Reading side-chain edits in a nanobody against a plasmid stabilization protein

The target is a bacterial plasmid stabilization protein: MNSSENSTYKVQLLAQPRSYLKRVDRATQKRIATAIEAISANPVSGPNIKPLRGFTQKYRYRVGDIRIIYNVKIEERLIIIEVIGPRGDVYKK

The starting nanobody, numbered sequentially rather than by an antibody scheme, is: QLQLVESGGGLVQAGGSMRLSCAASRNILFMTMGWHRQAPGKQRELVAKIYLGYTNYADSVKGRFTISRDNTKNTVYLQMNSLKVEDTAVYYCAAYDLLDEKTYWGQGTQVTVSS

Modelled complex:
Amino acid sequence: MNSSENSTYKVQLLAQPRSYLKRVDRATQKRIATAIEAISANPVSGPNIKPLRGFTQKYRYRVGDIRIIYNVKIEERLIIIEVIGPRGDVYKK
Amino acid sequence: QLQLVESGGGLVQAGGSMRLSCAASRNILFMTMGWHRQAPGKQRELVAKIYLGYTNYADSVKGRFTISRDNTKNTVYLQMNSLKVEDTAVYYCAAYDLLDEKTYWGQGTQVTVSS
Repeated sequence: MNSSENSTYKVQLLAQPRSYLKRVDRATQKRIATAIEAISANPVSGPNIKPLRGFTQKYRYRVGDIRIIYNVKIEERLIIIEVIGPRGDVYKK
Repeated sequence: QLQLVESGGGLVQAGGSMRLSCAASRNILFMTMGWHRQAPGKQRELVAKIYLGYTNYADSVKGRFTISRDNTKNTVYLQMNSLKVEDTAVYYCAAYDLLDEKTYWGQGTQVTVSS
């Protein structure tokens, strides 16, 4: 495995993201899947990525009105998708 | 319910190439798709898996096999190059649906590598 040059991050979905994805339609699932693939390739920088204030390892990815909140564990090359939902909902909890 | 249908198996000479396909009956966007194989007298083993941009391979096939998927066709592929007699096995498509947390299996396709 040539992971050091072009490897993608492994992705885990927590319970809230899995529940959210079950409730949305197929078109929205596709948009979120595309976003997660982009996150797995370049998790800390990009036009839709913003670090969360007060956290060194958490980021937000924007997909229209949807936000994806995730944690990046660089040494494990692991991304944990913690919350997915509308802009107003993801920041309340 | 998810149906998985494998195709592309058969007989091939050592050193040759073969591509397996696995068509799923619904979208695979949030599934871990994979290939397992079982040789005569052996336990079934993972060959390759793919999910959300991540791929993983058994050491015995690294550099020779490539897993890929086409989400528009709900299909996953295993490109097998530089085939060896020890690659002879029944190859099974497997899917783990991340959303319902269930595992699904295909019926398998025979790959026979002759020397």

All structures and effects on binding described here are computed predictions, not laboratory measurements.

What happens when L52->K puts a charge into the binder's CDR2? Result: predicted binding is weaker. L52 rests against target I36, whereas the lysine variant cannot be placed reliably. A charge may be unwelcome beside this hydrophobic residue.

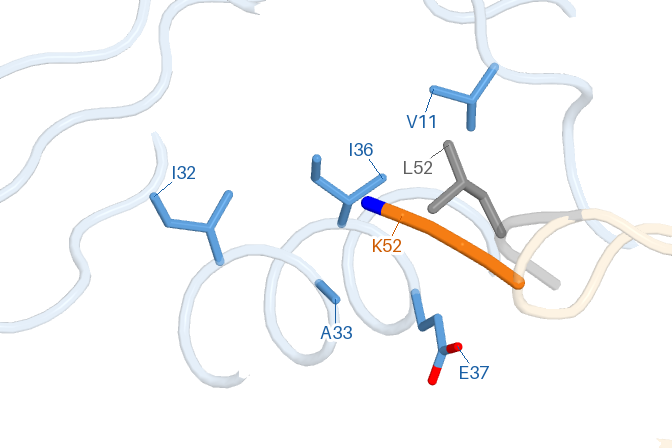
L52->K is overlaid on the parent pose near target I36 and E37, with the old side chain in gray, the new one in orange and target residues in blue. Throughout, dashed lines are the polar contacts of just the one model drawn; the text counts only contacts that most of the models share.

What if L52->G removes that side chain altogether? Result: computed binding goes up, and this variant becomes the parent sequence. Glycine gives up target I36 and only grazes E37, but the pose shifts. Binder Y51 moves from target V11 to E37, while binder L98 reaches V11. The extra room may let the loops settle more favorably.

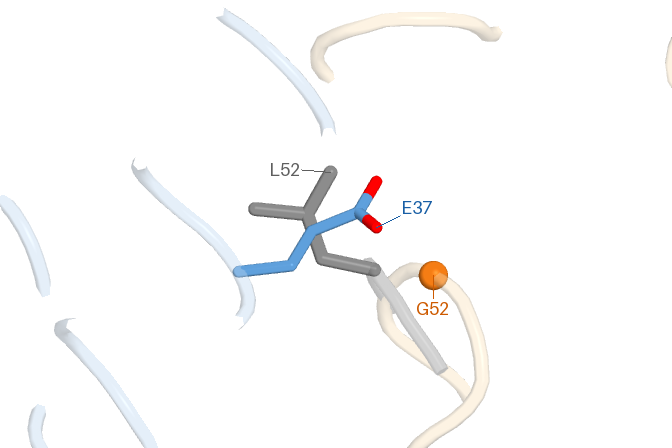
L52->G is shown beside target E37, with the earlier binder overlaid on the variant's pose.

How does CDR3 respond to L99->K? Result: the edit is predicted to be strongly deleterious. L99 lies against target L21, and with lysine no dependable pose emerges. Disrupting a leucine pair with a charged group is a likely cause.

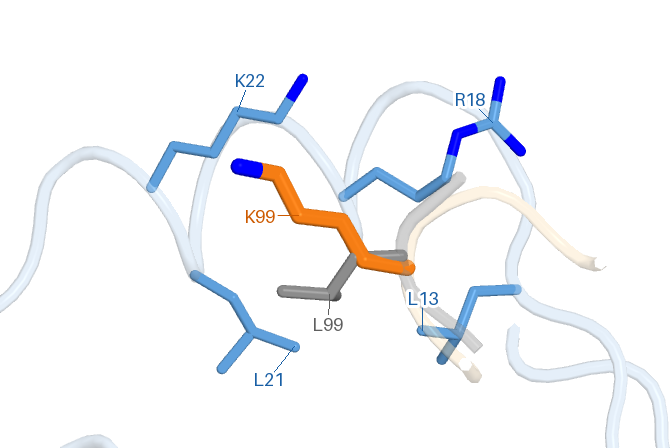
L99->K is overlaid on the parent pose near target L13, R18, L21 and K22.

Does exchanging one positive side chain for another, K49->R in CDR2, matter? Result: it is predicted to be neutral, and K49 stays. Neither residue holds a lasting contact with the target.

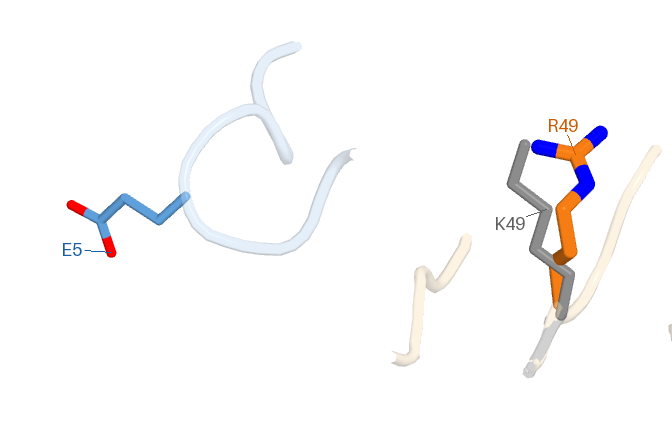
K49->R is shown with target E5.

What does E101->L do in CDR3? Result: it is predicted to boost binding and joins the parent sequence. A salt bridge with target R18 gives way to packing against the same arginine, whose long side chain can also suit a nonpolar partner. The pose shifts too: binder N27 hydrogen-bonds to target Q29, binder F30 meets target I32, and binder Y51 returns from target E37 to V11. Binder Y54 loses target E37 and A41. The gain may reflect this whole rearrangement.

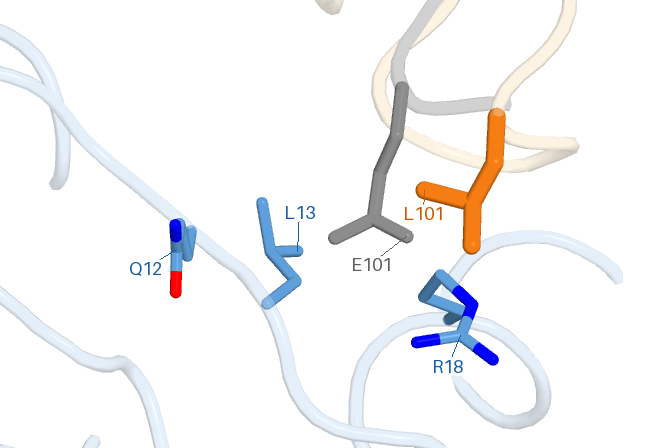
E101->L is shown with target Q12, L13 and R18.

What about making CDR2 more hydrophobic with T55->I? Result: predicted binding is stronger, and the edit is kept. Neither side chain touches the target consistently, so the contacts do not explain the gain.

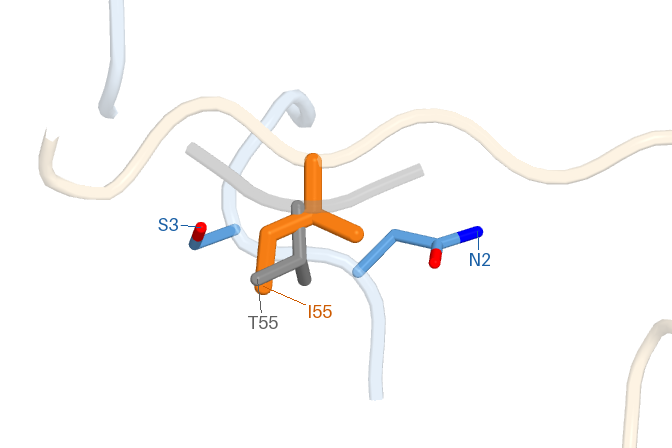
T55->I is shown with target N2 and S3.

How do G53->S, Y54->W and I55->H fare together in CDR2? Result: they are predicted to be beneficial, and all enter the parent sequence. Y54 lies against target K10, while W54 spreads across T8, Y9 and K10. Binder S53 brushes target A41 as well as the T8 that glycine grazes, and binder H55 lightly meets target E5. The broader ring is a plausible contributor, but this variant cannot separate the edits.

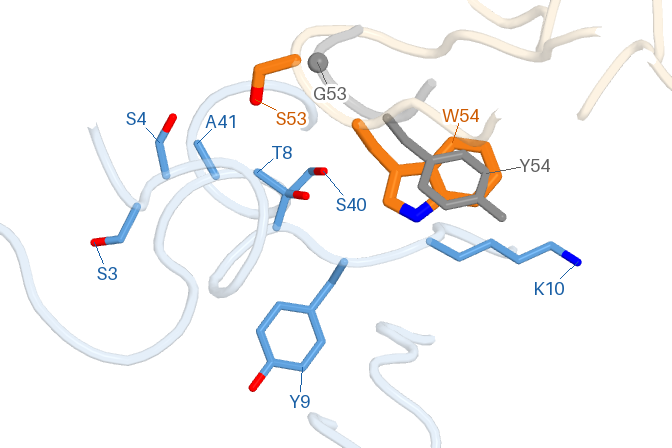
Y54->W and G53->S are shown with target T8, Y9, K10 and A41.

What follows from combining S53->F, L98->F and L99->R? Result: computed binding goes down sharply. F98 retains the leucine's contact with target L13, adding a backbone hydrogen bond there and packing with V11. However, R99 keeps only the backbone hydrogen bond to target R18, losing L21 and K22. F53 grazes target S4 and E37 instead of T8 and A41, and binder W54 leaves target Y9 and K10. The losses appear to outweigh the new contacts, though no single edit can be blamed.

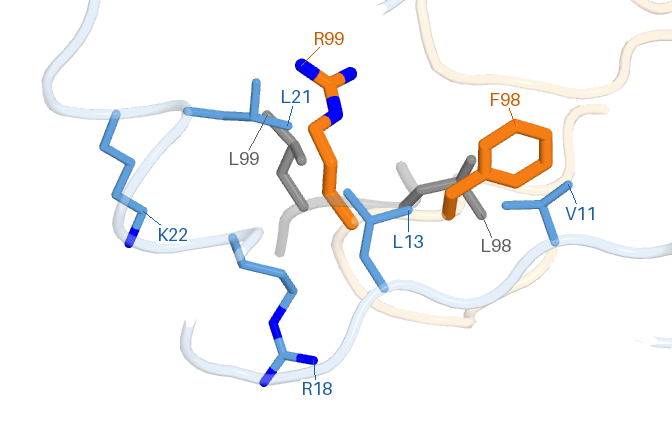
L98->F and L99->R are shown with target V11, L13, R18, L21 and K22.

Does removing a hydroxyl with S53->A change anything? Result: the edit is predicted to be harmless, with no clear gain, so serine stays. Alanine still brushes target T8, and the faint contact with A41 seems dispensable.

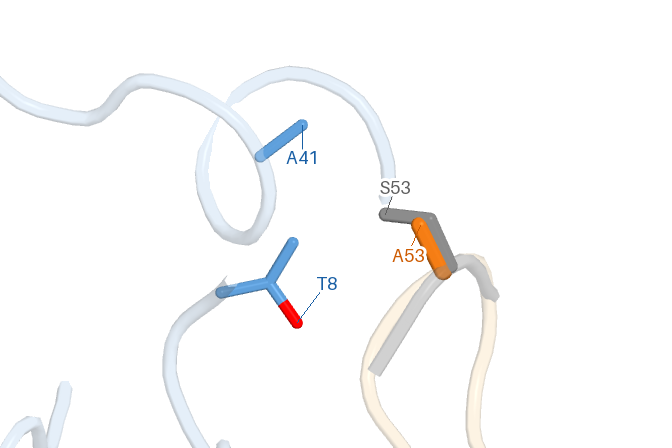
S53->A is shown with target T8 and A41.

And a larger polar residue, S53->N? Result: predicted binding is weaker. Asparagine grazes target T8 and E37 rather than T8 and A41. Binder Y51 loses target E37, although binder N27 gains target R26. The added bulk may disturb the neighboring tyrosine.

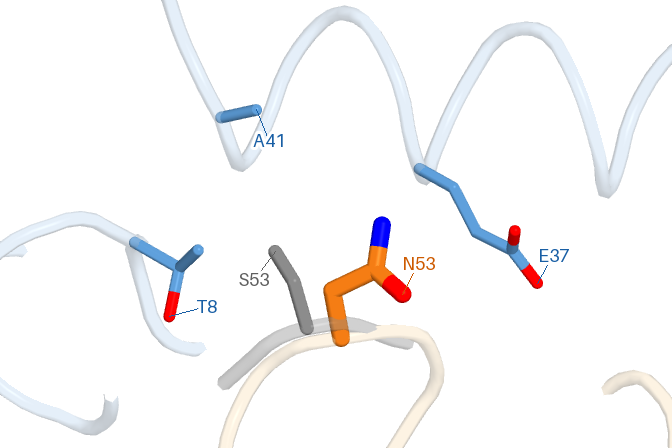
S53->N is shown with target T8, E37 and A41.

What if CDR2 takes Y51->N, G52->L and W54->S at once? Result: the combination is predicted to be harmful. N51 trades the tyrosine's packing on target V11, I36 and E37 for a light touch on T8. S54 hydrogen-bonds to target T8 but loses Y9 and K10. L52 regains target I36 and the shifted pose adds contacts elsewhere, apparently too little to replace the aromatic rings.

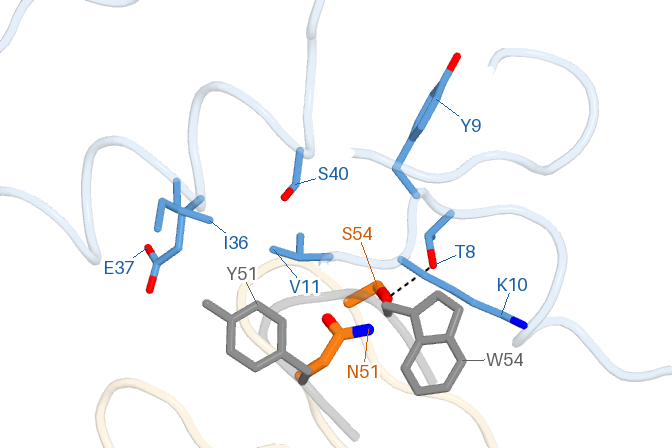
W54->S and Y51->N are shown with target T8, Y9, K10, V11, I36 and E37.

How does CDR1 take the polar edit L29->Q? Result: it is predicted to diminish binding greatly. Binder L29 nestles against Q29, K30 and A33 on a target helix, and the glutamine keeps only A33. A new salt bridge from binder R69 to target E37 does not compensate, suggesting that nonpolar packing along this helix matters.

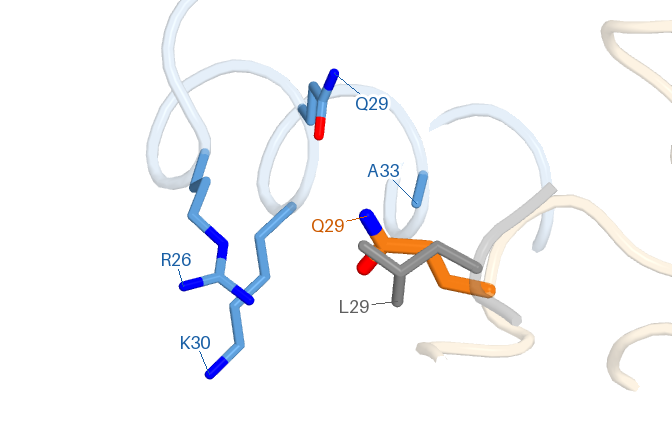
Binder L29->Q is shown with target R26, Q29, K30 and A33.

What does W54->S do alone? Result: computed binding goes down. Serine touches target T8 and hydrogen-bonds to it, but lacks the tryptophan's reach to Y9 and K10. That bond seems a poor exchange for a broad ring.

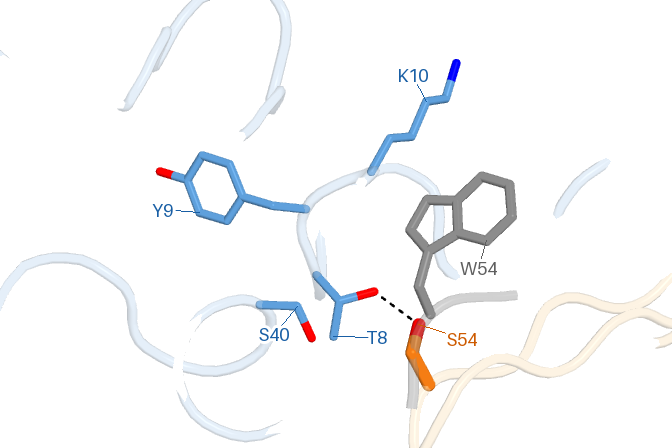
W54->S is shown with target T8, Y9, K10 and S40.

How does a branched hydrophobic residue fare in S53->I? Result: the edit is predicted to be deleterious. Isoleucine turns the serine's light touches on target T8 and A41 into firm packing. Yet binder Y51 loses target E37, and binder L99 loses its backbone hydrogen bond to target R18. A closer local fit may come at the expense of other parts of the interface.

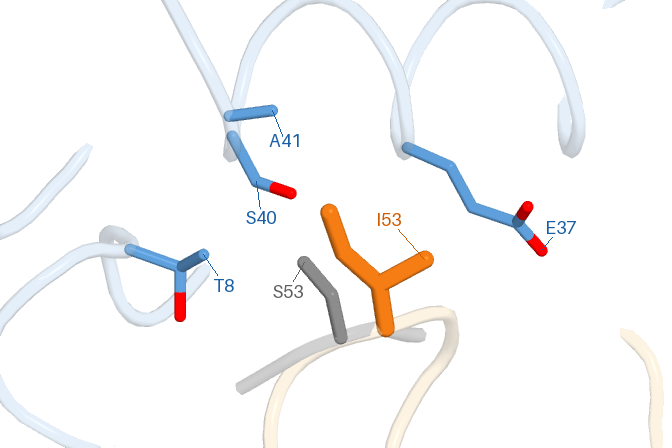
S53->I is shown with target T8, E37, S40 and A41.

What does adding a hydroxyl with F30->Y do in CDR1? Result: predicted binding is far weaker. F30 sits among target L21, Q29 and A33, while the tyrosine variant has no trustworthy pose. This largely nonpolar site may lack either room or a hydrogen-bond partner for the hydroxyl.

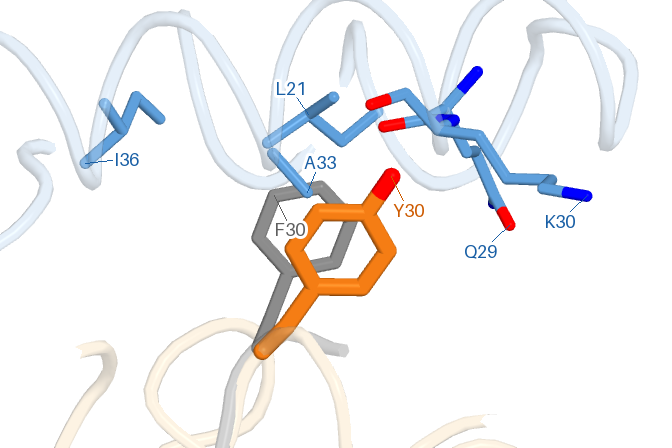
F30->Y is overlaid on the parent pose near target L21, Q29, A33 and I36.

What comes of L29->I, F30->H and Y51->N together? Result: they are predicted to be very harmful. The parent's residues cover target V11, L21 and the helix face from Q29 to E37, but the variant's placement is too uncertain to assign contacts. Greater polarity and altered shape could both contribute.

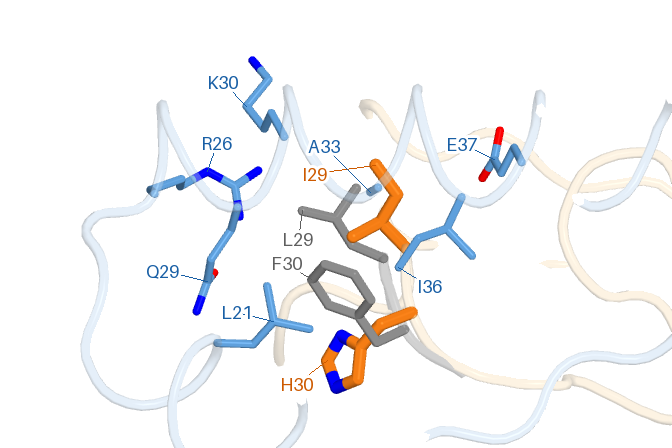
L29->I and F30->H are overlaid on the parent pose near target L21, Q29, K30 and A33.

What happens when W54->E places an acid near target K10? Result: computed binding goes down steeply. Glutamate keeps target T8 but loses Y9 and K10, and no salt bridge appears. The variant probably pays both for the missing ring and for an unpaired charge at the interface.

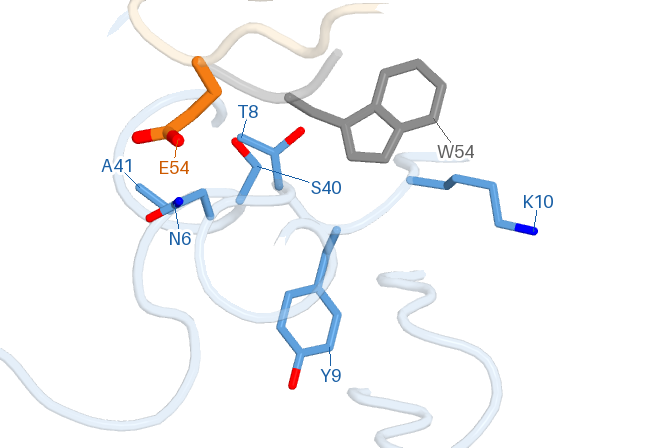
W54->E is shown with target T8, Y9, K10 and S40.

The best variant overall carries L52->G, G53->S, Y54->W, T55->H and E101->L, and its predicted binding is far stronger than that of the start, with a confidently modelled interface. Its sequence is: QLQLVESGGGLVQAGGSMRLSCAASRNILFMTMGWHRQAPGKQRELVAKIYGSWHNYADSVKGRFTISRDNTKNTVYLQMNSLKVEDTAVYYCAAYDLLDLKTYWGQGTQVTVSS

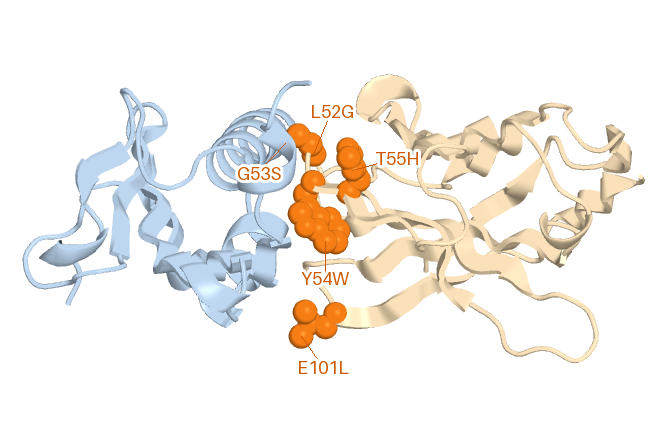
The final complex shows the target in pale blue and the binder in pale orange, with side chains that differ from the start as orange spheres.

Against this target, the predictions favor hydrophobic and aromatic packing from all three loops. In CDR1, they favor leucine at 29 against target Q29, K30 and A33, and phenylalanine at 30 against target L21, Q29 and A33. In CDR2, they favor large rings, with Y51 spanning target V11, I36 and E37 and W54 covering target T8, Y9 and K10. Between those rings they prefer small residues: glycine at 52, and serine or alanine at 53. In CDR3, the favored design places L98 on target L13, L99 on target L21 and K22, and L101 along target R18.

The predictions argue against lysine at binder position 52, positive charge at 99, more polar replacements at 29 or 30, bulk at 53, and a small or acidic residue at 54. A new hydrogen bond or salt bridge is not expected to make up for lost packing at the positions that carry this interface.